The target was a bacterial mobilisation domain-containing protein from Paenibacillus.

Target sequence: MPAKSLDPQEQLAAYAWLQALGTNIAALGQTKMLSKRRKQQDEGQRLSILGNAMQSIANAAQAKITAELRGTAANKKANDLTVAGNLLQSVGNALRVIAGAGDS

Starting minibinder sequence: EEDDEEVDEEELEEAIEAMERLVAILKRVWAAGEATGDELPQILRLSKFLGASDPAAVVKAATRVVNQ

This is the structural model for those sequences.
């Protein structure tokens, strides 16, 4: 069969996998920044930025998709809270990207 | 000092290729603010593959990509 676009539930799953990967990469970045070597500290910072960017993209997309599904949501209050939660996480992740990318 | 964790070379090469492709997509998505319909299946496939890969290989692959 030809390739198909993902339905909304598959899209949410895709971004959940991206979010999980981003979390692991950001944790690696923070661990690497514990190194006493400047090169490894710099690598850790870049990994942290990448991981937070992945999470920000994933959370923003999940918020958008969840909001688009509101009309069919069994519990619209729970749906709205989920959207808000994803947006807050996305903004938090983006702020960490901006903070990490800020030059001195 | 040196990371002396042993990694299967074939698995490492697959992880590097997957990470490079994923990061290229994500750079475009970051700038555009949205993934295209063609990009979504690739994001799923690549993220799932890397998430199931040997963590040591993924670590080395991510390190390689951010040093490029």
């Amino acid at each position: 069969m030809p390739a198909k676009s993902l339905d909304p539930q598959e899209q949410l799953a895709a971004y959940a996998w991206l979010q999980a990967l981003g979390t692991n990469i950001a944790a690696l970045g923070q661990t690497k920044m514990l190194s006493k070597r400047r090169k490894q500290q710099d690598e850790g910072q870049r990994l942290s930025i990448l991981g937070n960017a992945m999470q920000s993209i994933a959370n923003a997309a999940q918020a958008k998709i969840t909001a688009e599904l509101r009309g069919t949501a069994a519990n619209k209050k729970a749906n709205d809270l989920t959207v808000a939660g994803n947006l807050l996480q996305s903004v938090g992740n983006a702020l960490r990207v901006i903070a990490g990318a800020g030059d001195s | 000092e040196e990371d002396d964790e042993e990694v299967d070379e074939e698995e490492l090469e697959e992880a590097i290729e997957a990470m490079e492709r994923l990061v290229a997509i994500l750079k475009r998505v970051w700038a555009a603010g949205e993934a295209t319909g063609d990009e979504l299946p690739q994001i799923l496939r690549l993220s799932k593959f890397l998430g199931a890969s040997d963590p040591a290989a993924v670590v080395k692959a991510a390190t390689r990509v951010v040093n490029q």

All structures and binding effects described here were predicted by computation, and none was measured.

## Mutant 1: A62→W

Consider A62→W in the binder's third helix. The starting design, the first parent, had no reliable pose, so the alanine had no assignable contacts. Predicted affinity was lowered. The mutant could not be placed with confidence either, leaving the loss unexplained, and the parent was kept.

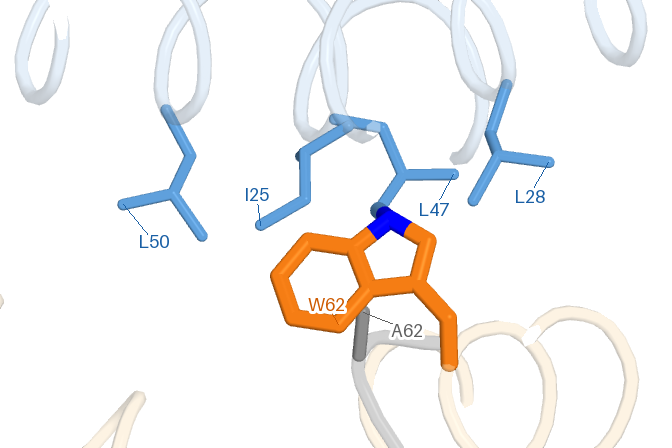
A62→W near target I25, L28, L47 and L50, with the old side chain in gray, the new one in orange and target residues in blue. Each close-up shows one of several predicted models, with close polar atoms joined by dashes; the description keeps to bonds found in a majority of the models.

## Mutant 2: L26→A

L26→A trimmed a helix 1 leucine whose partners were likewise unknown. It left the design a weaker predicted binder. There was still no dependable pose from which to read a cause, and the substitution was dropped.

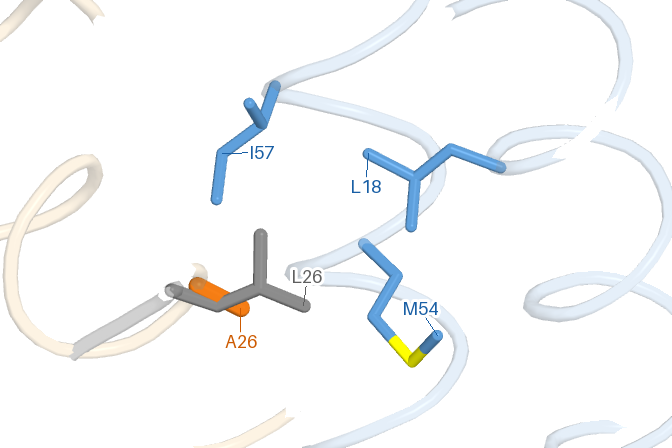
L26→A beside target L18, M54 and I57.

## Mutant 3: L26→V and L44→H

This mutant combined L26→V with L44→H in helix 2, neither leucine having defined contacts. Its computed binding was stronger than the parent's, and both substitutions were carried forward.

A pose now emerged, with V26 against target M54 and H44 against target A14. Valine may have fitted more neatly beside the methionine while keeping nonpolar surface that alanine lacked, and a histidine ring can lie over a small residue. Because they arrived together, neither could take the credit alone.

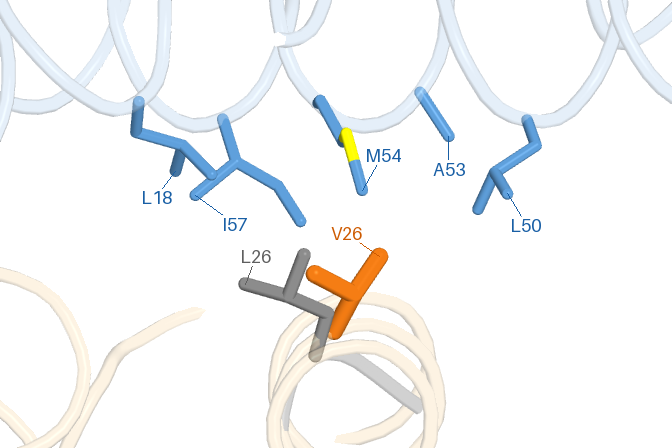
L26→V among target L18, L50, A53, M54 and I57.

## Mutant 4: L50→G

L50→G removed a side chain in the binder's helix 2 that rested on target L21. The resulting binder was predicted to grip less firmly than the parent and was set aside. Its placement became uncertain. Glycine offers no side chain for packing and tends to destabilize helices, so either effect could have contributed.

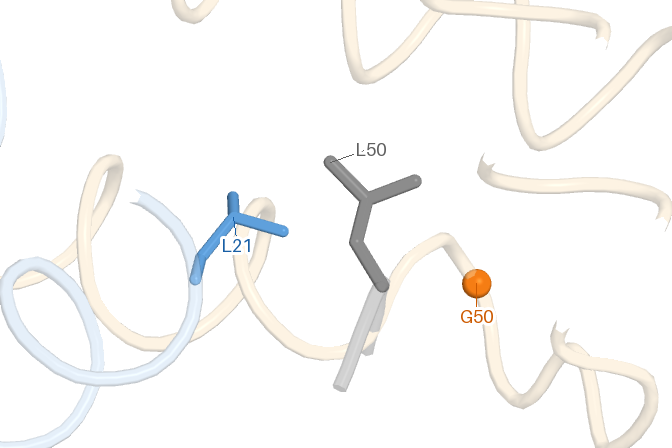
L50→G laid onto the parent's pose, next to target L21.

## Mutant 5: L22→M

L22→M replaced a helix 1 leucine that lay against target L18. This form performed far worse than the parent in the predictions, and no trustworthy pose remained. Methionine is also hydrophobic but is longer and more flexible, which suggests that leucine's branched shape mattered here.

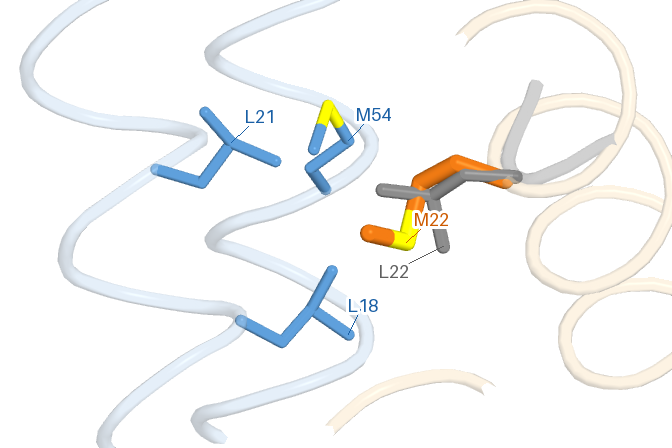
L22→M with target L18, L21 and M54.

## Mutant 6: H44→F and A62→I

H44→F changed the ring over target A14, while A62→I enlarged a residue that only grazed target L47. The pair appeared to impair modelled binding. The binder no longer settled clearly on the target. Crowding at position 62 would fit the earlier tryptophan result, but the loss of histidine's polar ring could also have been responsible.

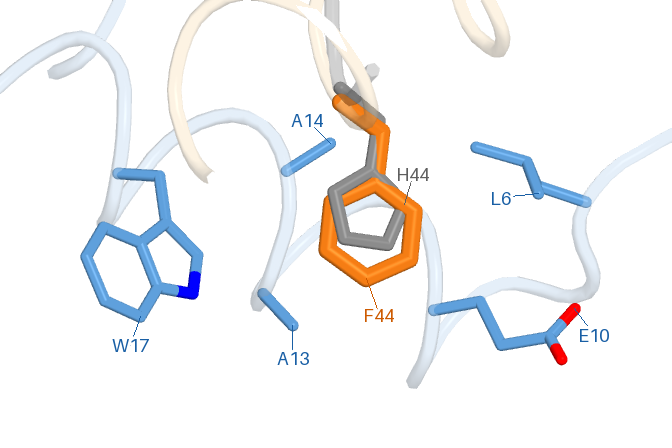
H44→F near target L6, E10, A13, A14 and W17.

## Mutant 7: V59→R

Consider V59→R, at a helix 3 position in contact with target L28. Predicted affinity was raised by a large margin, and this mutant became the parent.

R59 still leaned on target L28, and binder A62 gained packing against target I25. No salt bridge appeared for the arginine. Its long aliphatic stem may have covered the leucine while its charged tip reached water, helping helix 3 to seat better, though the contacts only partly explained so large a gain.

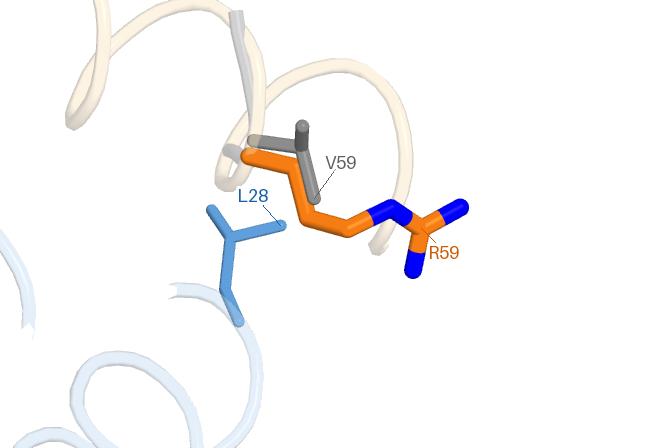
V59→R beside target L28.

## Mutant 8: K48→W and N67→E

K48→W altered a helix 2 lysine lying against target W17, and N67→E altered a helix 3 asparagine that touched and hydrogen-bonded to target E43. Together they left a weaker binder by prediction, so the parent stood.

W48 kept the contact with target W17. E67 stayed against target E43, but the hydrogen bond was gone and the negative charges sat close together. Repulsion was a likely cause, although a cost from the tryptophan could not be excluded.

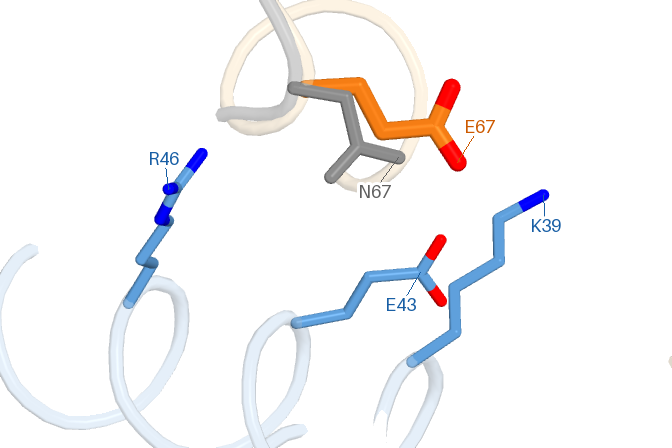
N67→E with target K39, E43 and R46.

## Mutant 9: L40→S and V66→R

Here L40→S was paired with V66→R. In helix 2, L40 had nestled against target L6, Q11 and Y15. In helix 3, V66 had touched target R46 and L47, with a backbone hydrogen bond to that arginine. Computed binding was far weaker than the parent's.

The pose became unreliable. Serine would give up nonpolar packing, and the new arginine would bring positive charge near target R46, so either substitution was a plausible cause.

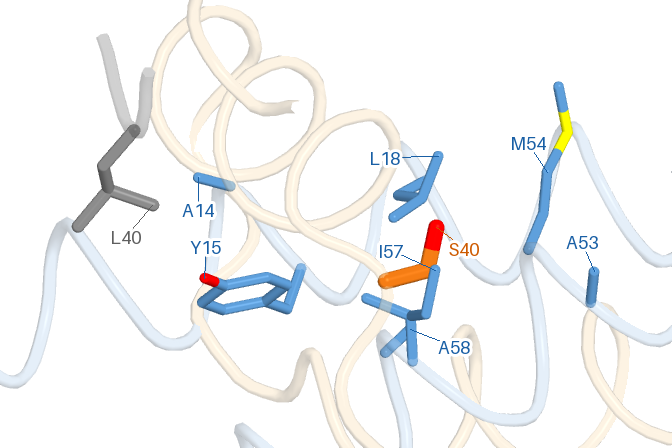
L40→S overlaid on the parent's pose, with target residues including A14, Y15 and L18.

## Mutant 10: L40→E and G51→M

L40→E put a charge where leucine had met target L6, Q11 and Y15, and G51→M added bulk where helix 2 just brushed target W17. This yielded a binder expected to grip much less firmly, with no well-defined pose. Partly burying a carboxylate is costly, and methionine may have lacked room, but the effects could not be separated.

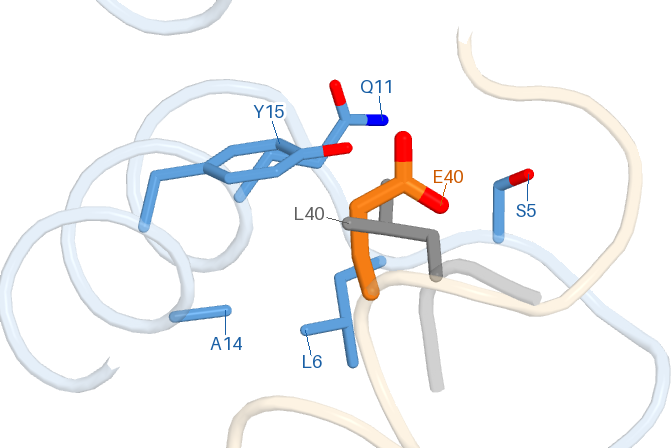
L40→E near target S5, L6, Q11, A14 and Y15.

## Mutant 11: V29→I

V29→I added a carbon to a helix 1 side chain resting on target I57. In the model this form performed worse than the parent, and valine stayed. I29 touched the same target residue, so the contacts did not explain the loss.

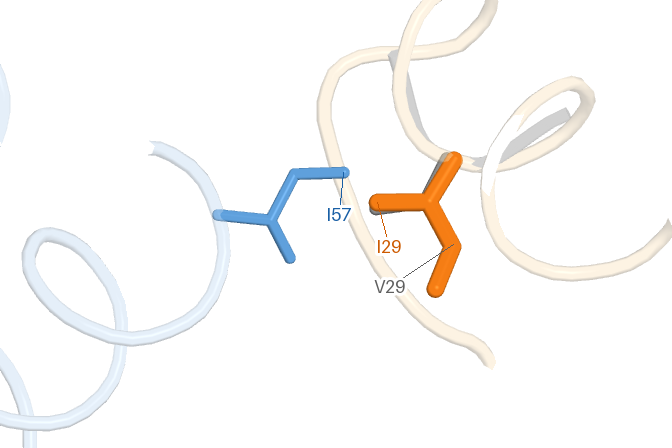
V29→I beside target I57.

## Mutant 12: L40→F and S47→T

L40→F replaced the leucine against target L6, Q11 and Y15, while S47→T changed a helix 2 serine against target W17 and L18. The combination appeared to impair predicted binding severely.

F40 retained only target Y15, and T47 only target L18. Binder I43 moved from target L18 to Y15, and K48 lost target W17. In helix 1, W30 lost its contact with target I57, which V26 picked up. Extra bulk at either substituted position may have shifted the binder across the site.

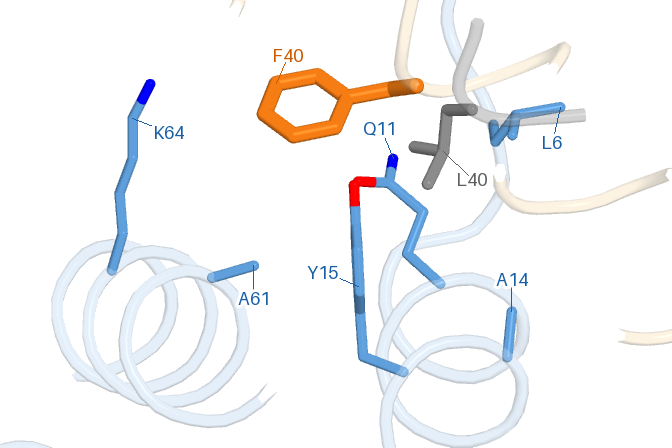
L40→F with target residues including L6, Q11, A14 and Y15.

## Mutant 13: L40→F and K48→D

Consider L40→F again, at the patch formed by target L6, Q11 and Y15, this time with K48→D at the contact with target W17. Predicted affinity was sharply lowered, and the binder could not be placed reliably. Aspartate lacks the long stem that lysine can lay along an aromatic ring. Phenylalanine may also have been too bulky, though it was never tried alone.

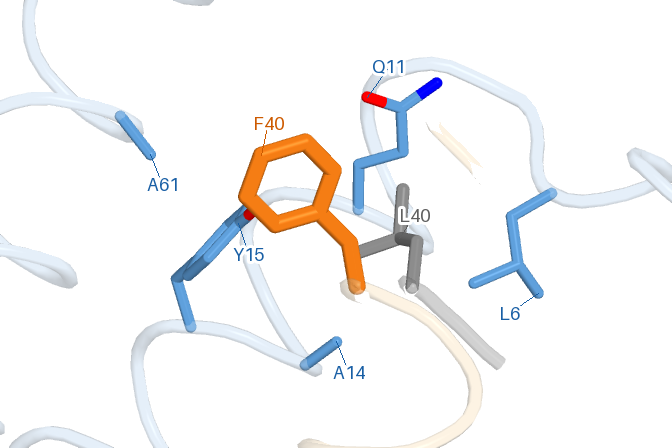
L40→F superimposed on the parent's pose, near target L6, Q11, A14 and Y15.

## Mutant 14: L40→S and G51→L

L40→S shortened the residue facing target L6, Q11 and Y15, and G51→L filled out the glycine at the edge of target W17. They left the design a far weaker predicted binder, without a credible pose. Lost packing at position 40, crowding at position 51, or both could have accounted for it.

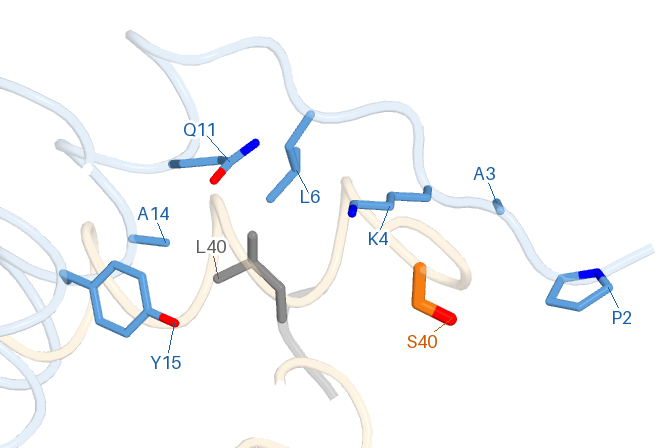
L40→S laid onto the parent's pose, with target residues including K4, L6, Q11 and Y15.

## Mutant 15: W30→V

This mutant carried W30→V alone. The helix 1 tryptophan had spread across target A53, S56, I57, A94 and V97. Modelled binding was far weaker than the parent's.

V30 made only glancing contact with target A53 and I57. The small alanines in this patch probably left room for a broad ring, a space that valine could not fill.

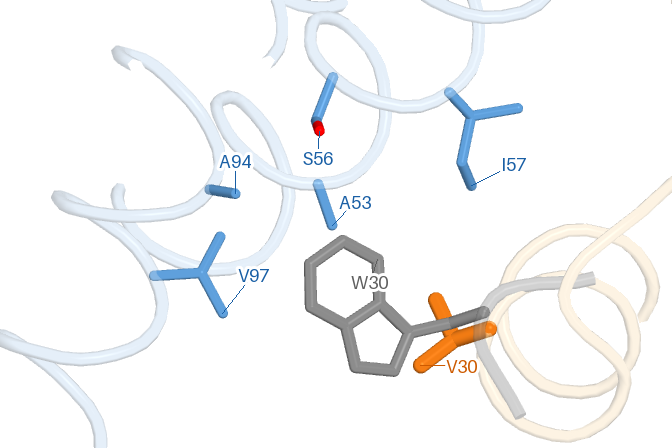
W30→V facing target A53, S56, I57, A94 and V97.

## Mutant 16: W30→L and R59→V

W30→L replaced the ring over that same patch, and R59→V restored the original residue against target L28. The binder was predicted to grip far less firmly, and its position became uncertain. Both probably contributed, since valine had already proved much poorer than arginine at position 59, and leucine covers less surface than tryptophan.

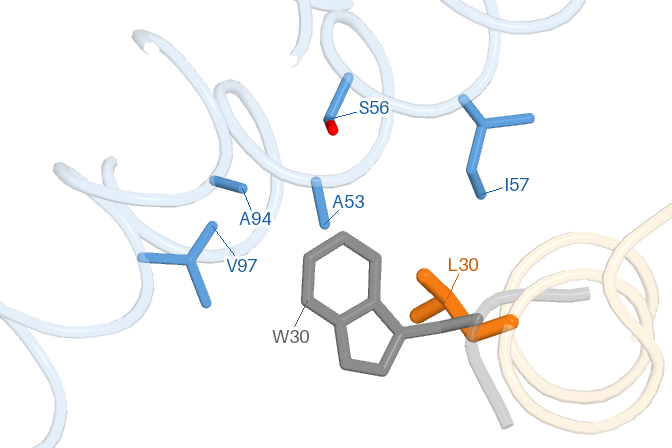
W30→L among target A53, S56, I57, A94 and V97.

## Mutant 17: L40→V

L40→V shortened the leucine that touched target L6, Q11 and Y15. This form performed better than the parent in the predictions and replaced it.

V40 kept target Q11 and Y15, while neighbouring P41 took over the contact with target L6. Binder E1 also gained a backbone hydrogen bond to target Q40. A compact hydrophobic residue may have let this end of helix 2 sit closer. That would fit the poor results with serine, glutamate and phenylalanine, although each of those came with a second substitution.

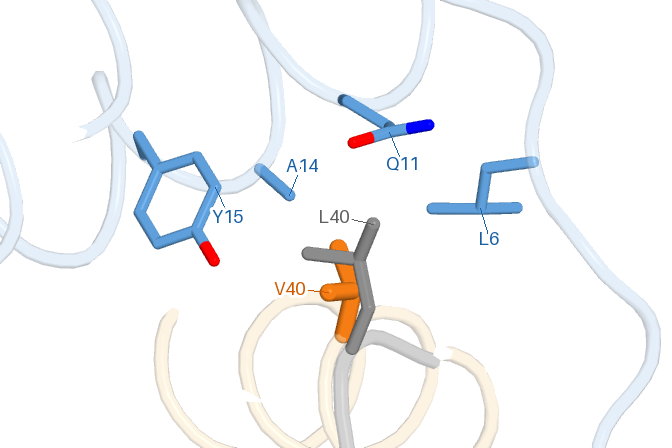
L40→V beside target L6, Q11, A14 and Y15.

## Mutant 18: P41→V and A52→T

P41→V changed the proline resting on target L6, and A52→T changed a helix 2 alanine with no persistent target contact. The pair appeared to improve predicted binding, and both were kept.

V41 held on to target L6, and T52 reached target W17. The hydrogen bond from binder E1 to target Q40 disappeared, suggesting that it was dispensable. The gain may have come from added packing on the tryptophan or from a better fit of valine at position 41, but neither was tested alone.

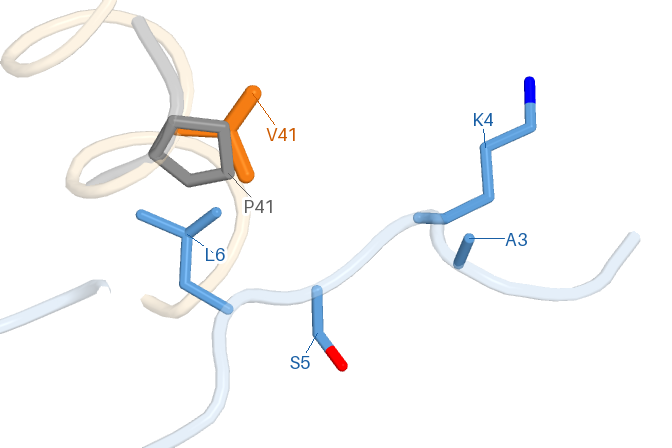
P41→V near target A3, K4, S5 and L6.

## What the predictions favored

The best design was mutant 18, which carried L26→V, L40→V, P41→V, L44→H, A52→T and V59→R. It had a confidently modelled interface and was predicted to bind far better than the start.

Final sequence: EEDDEEVDEEELEEAIEAMERLVAIVKRVWAAGEATGDEVVQIHRLSKFLGTSDPAAVRKAATRVVNQ

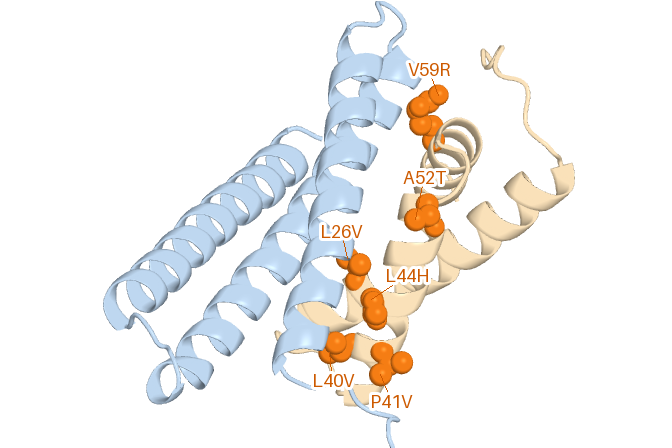
The final complex, with the target in pale blue, the binder in pale orange and side chains that differ from the start as orange spheres.

The predictions favored a largely hydrophobic interface spread over all three binder helices. On helix 1, they preferred a broad aromatic ring at position 30, covering target A53, I57, A94 and V97. Closely sized aliphatic residues accompanied it: L22 on target L18 and M54, V26 on target M54, and V29 on target I57. Binder M19 and V23 added packing and loop residue E34 formed a salt bridge with target K64, but these were never varied.

On helix 2, the favored arrangement had compact hydrophobic residues at 40 and 41 for target L6, Q11 and Y15, histidine at 44 over target L6 and A14, and leucine at 50 on target L21. Binder S47, K48 and T52 gathered around target W17. On helix 3, it had arginine at 59 against target L28, a small residue at 62, valine at 66, and a neutral hydrogen-bonding partner for target E43 and R46 at 67.

The clearest things to avoid, judging from single substitutions, were shrinking binder W30, methionine at 22, alanine at 26, isoleucine at 29, glycine at 50 and tryptophan at 62. With less certainty, the paired substitutions argued against polar or aromatic residues at 40, bulk at 51, and like charges beside target E43 or R46.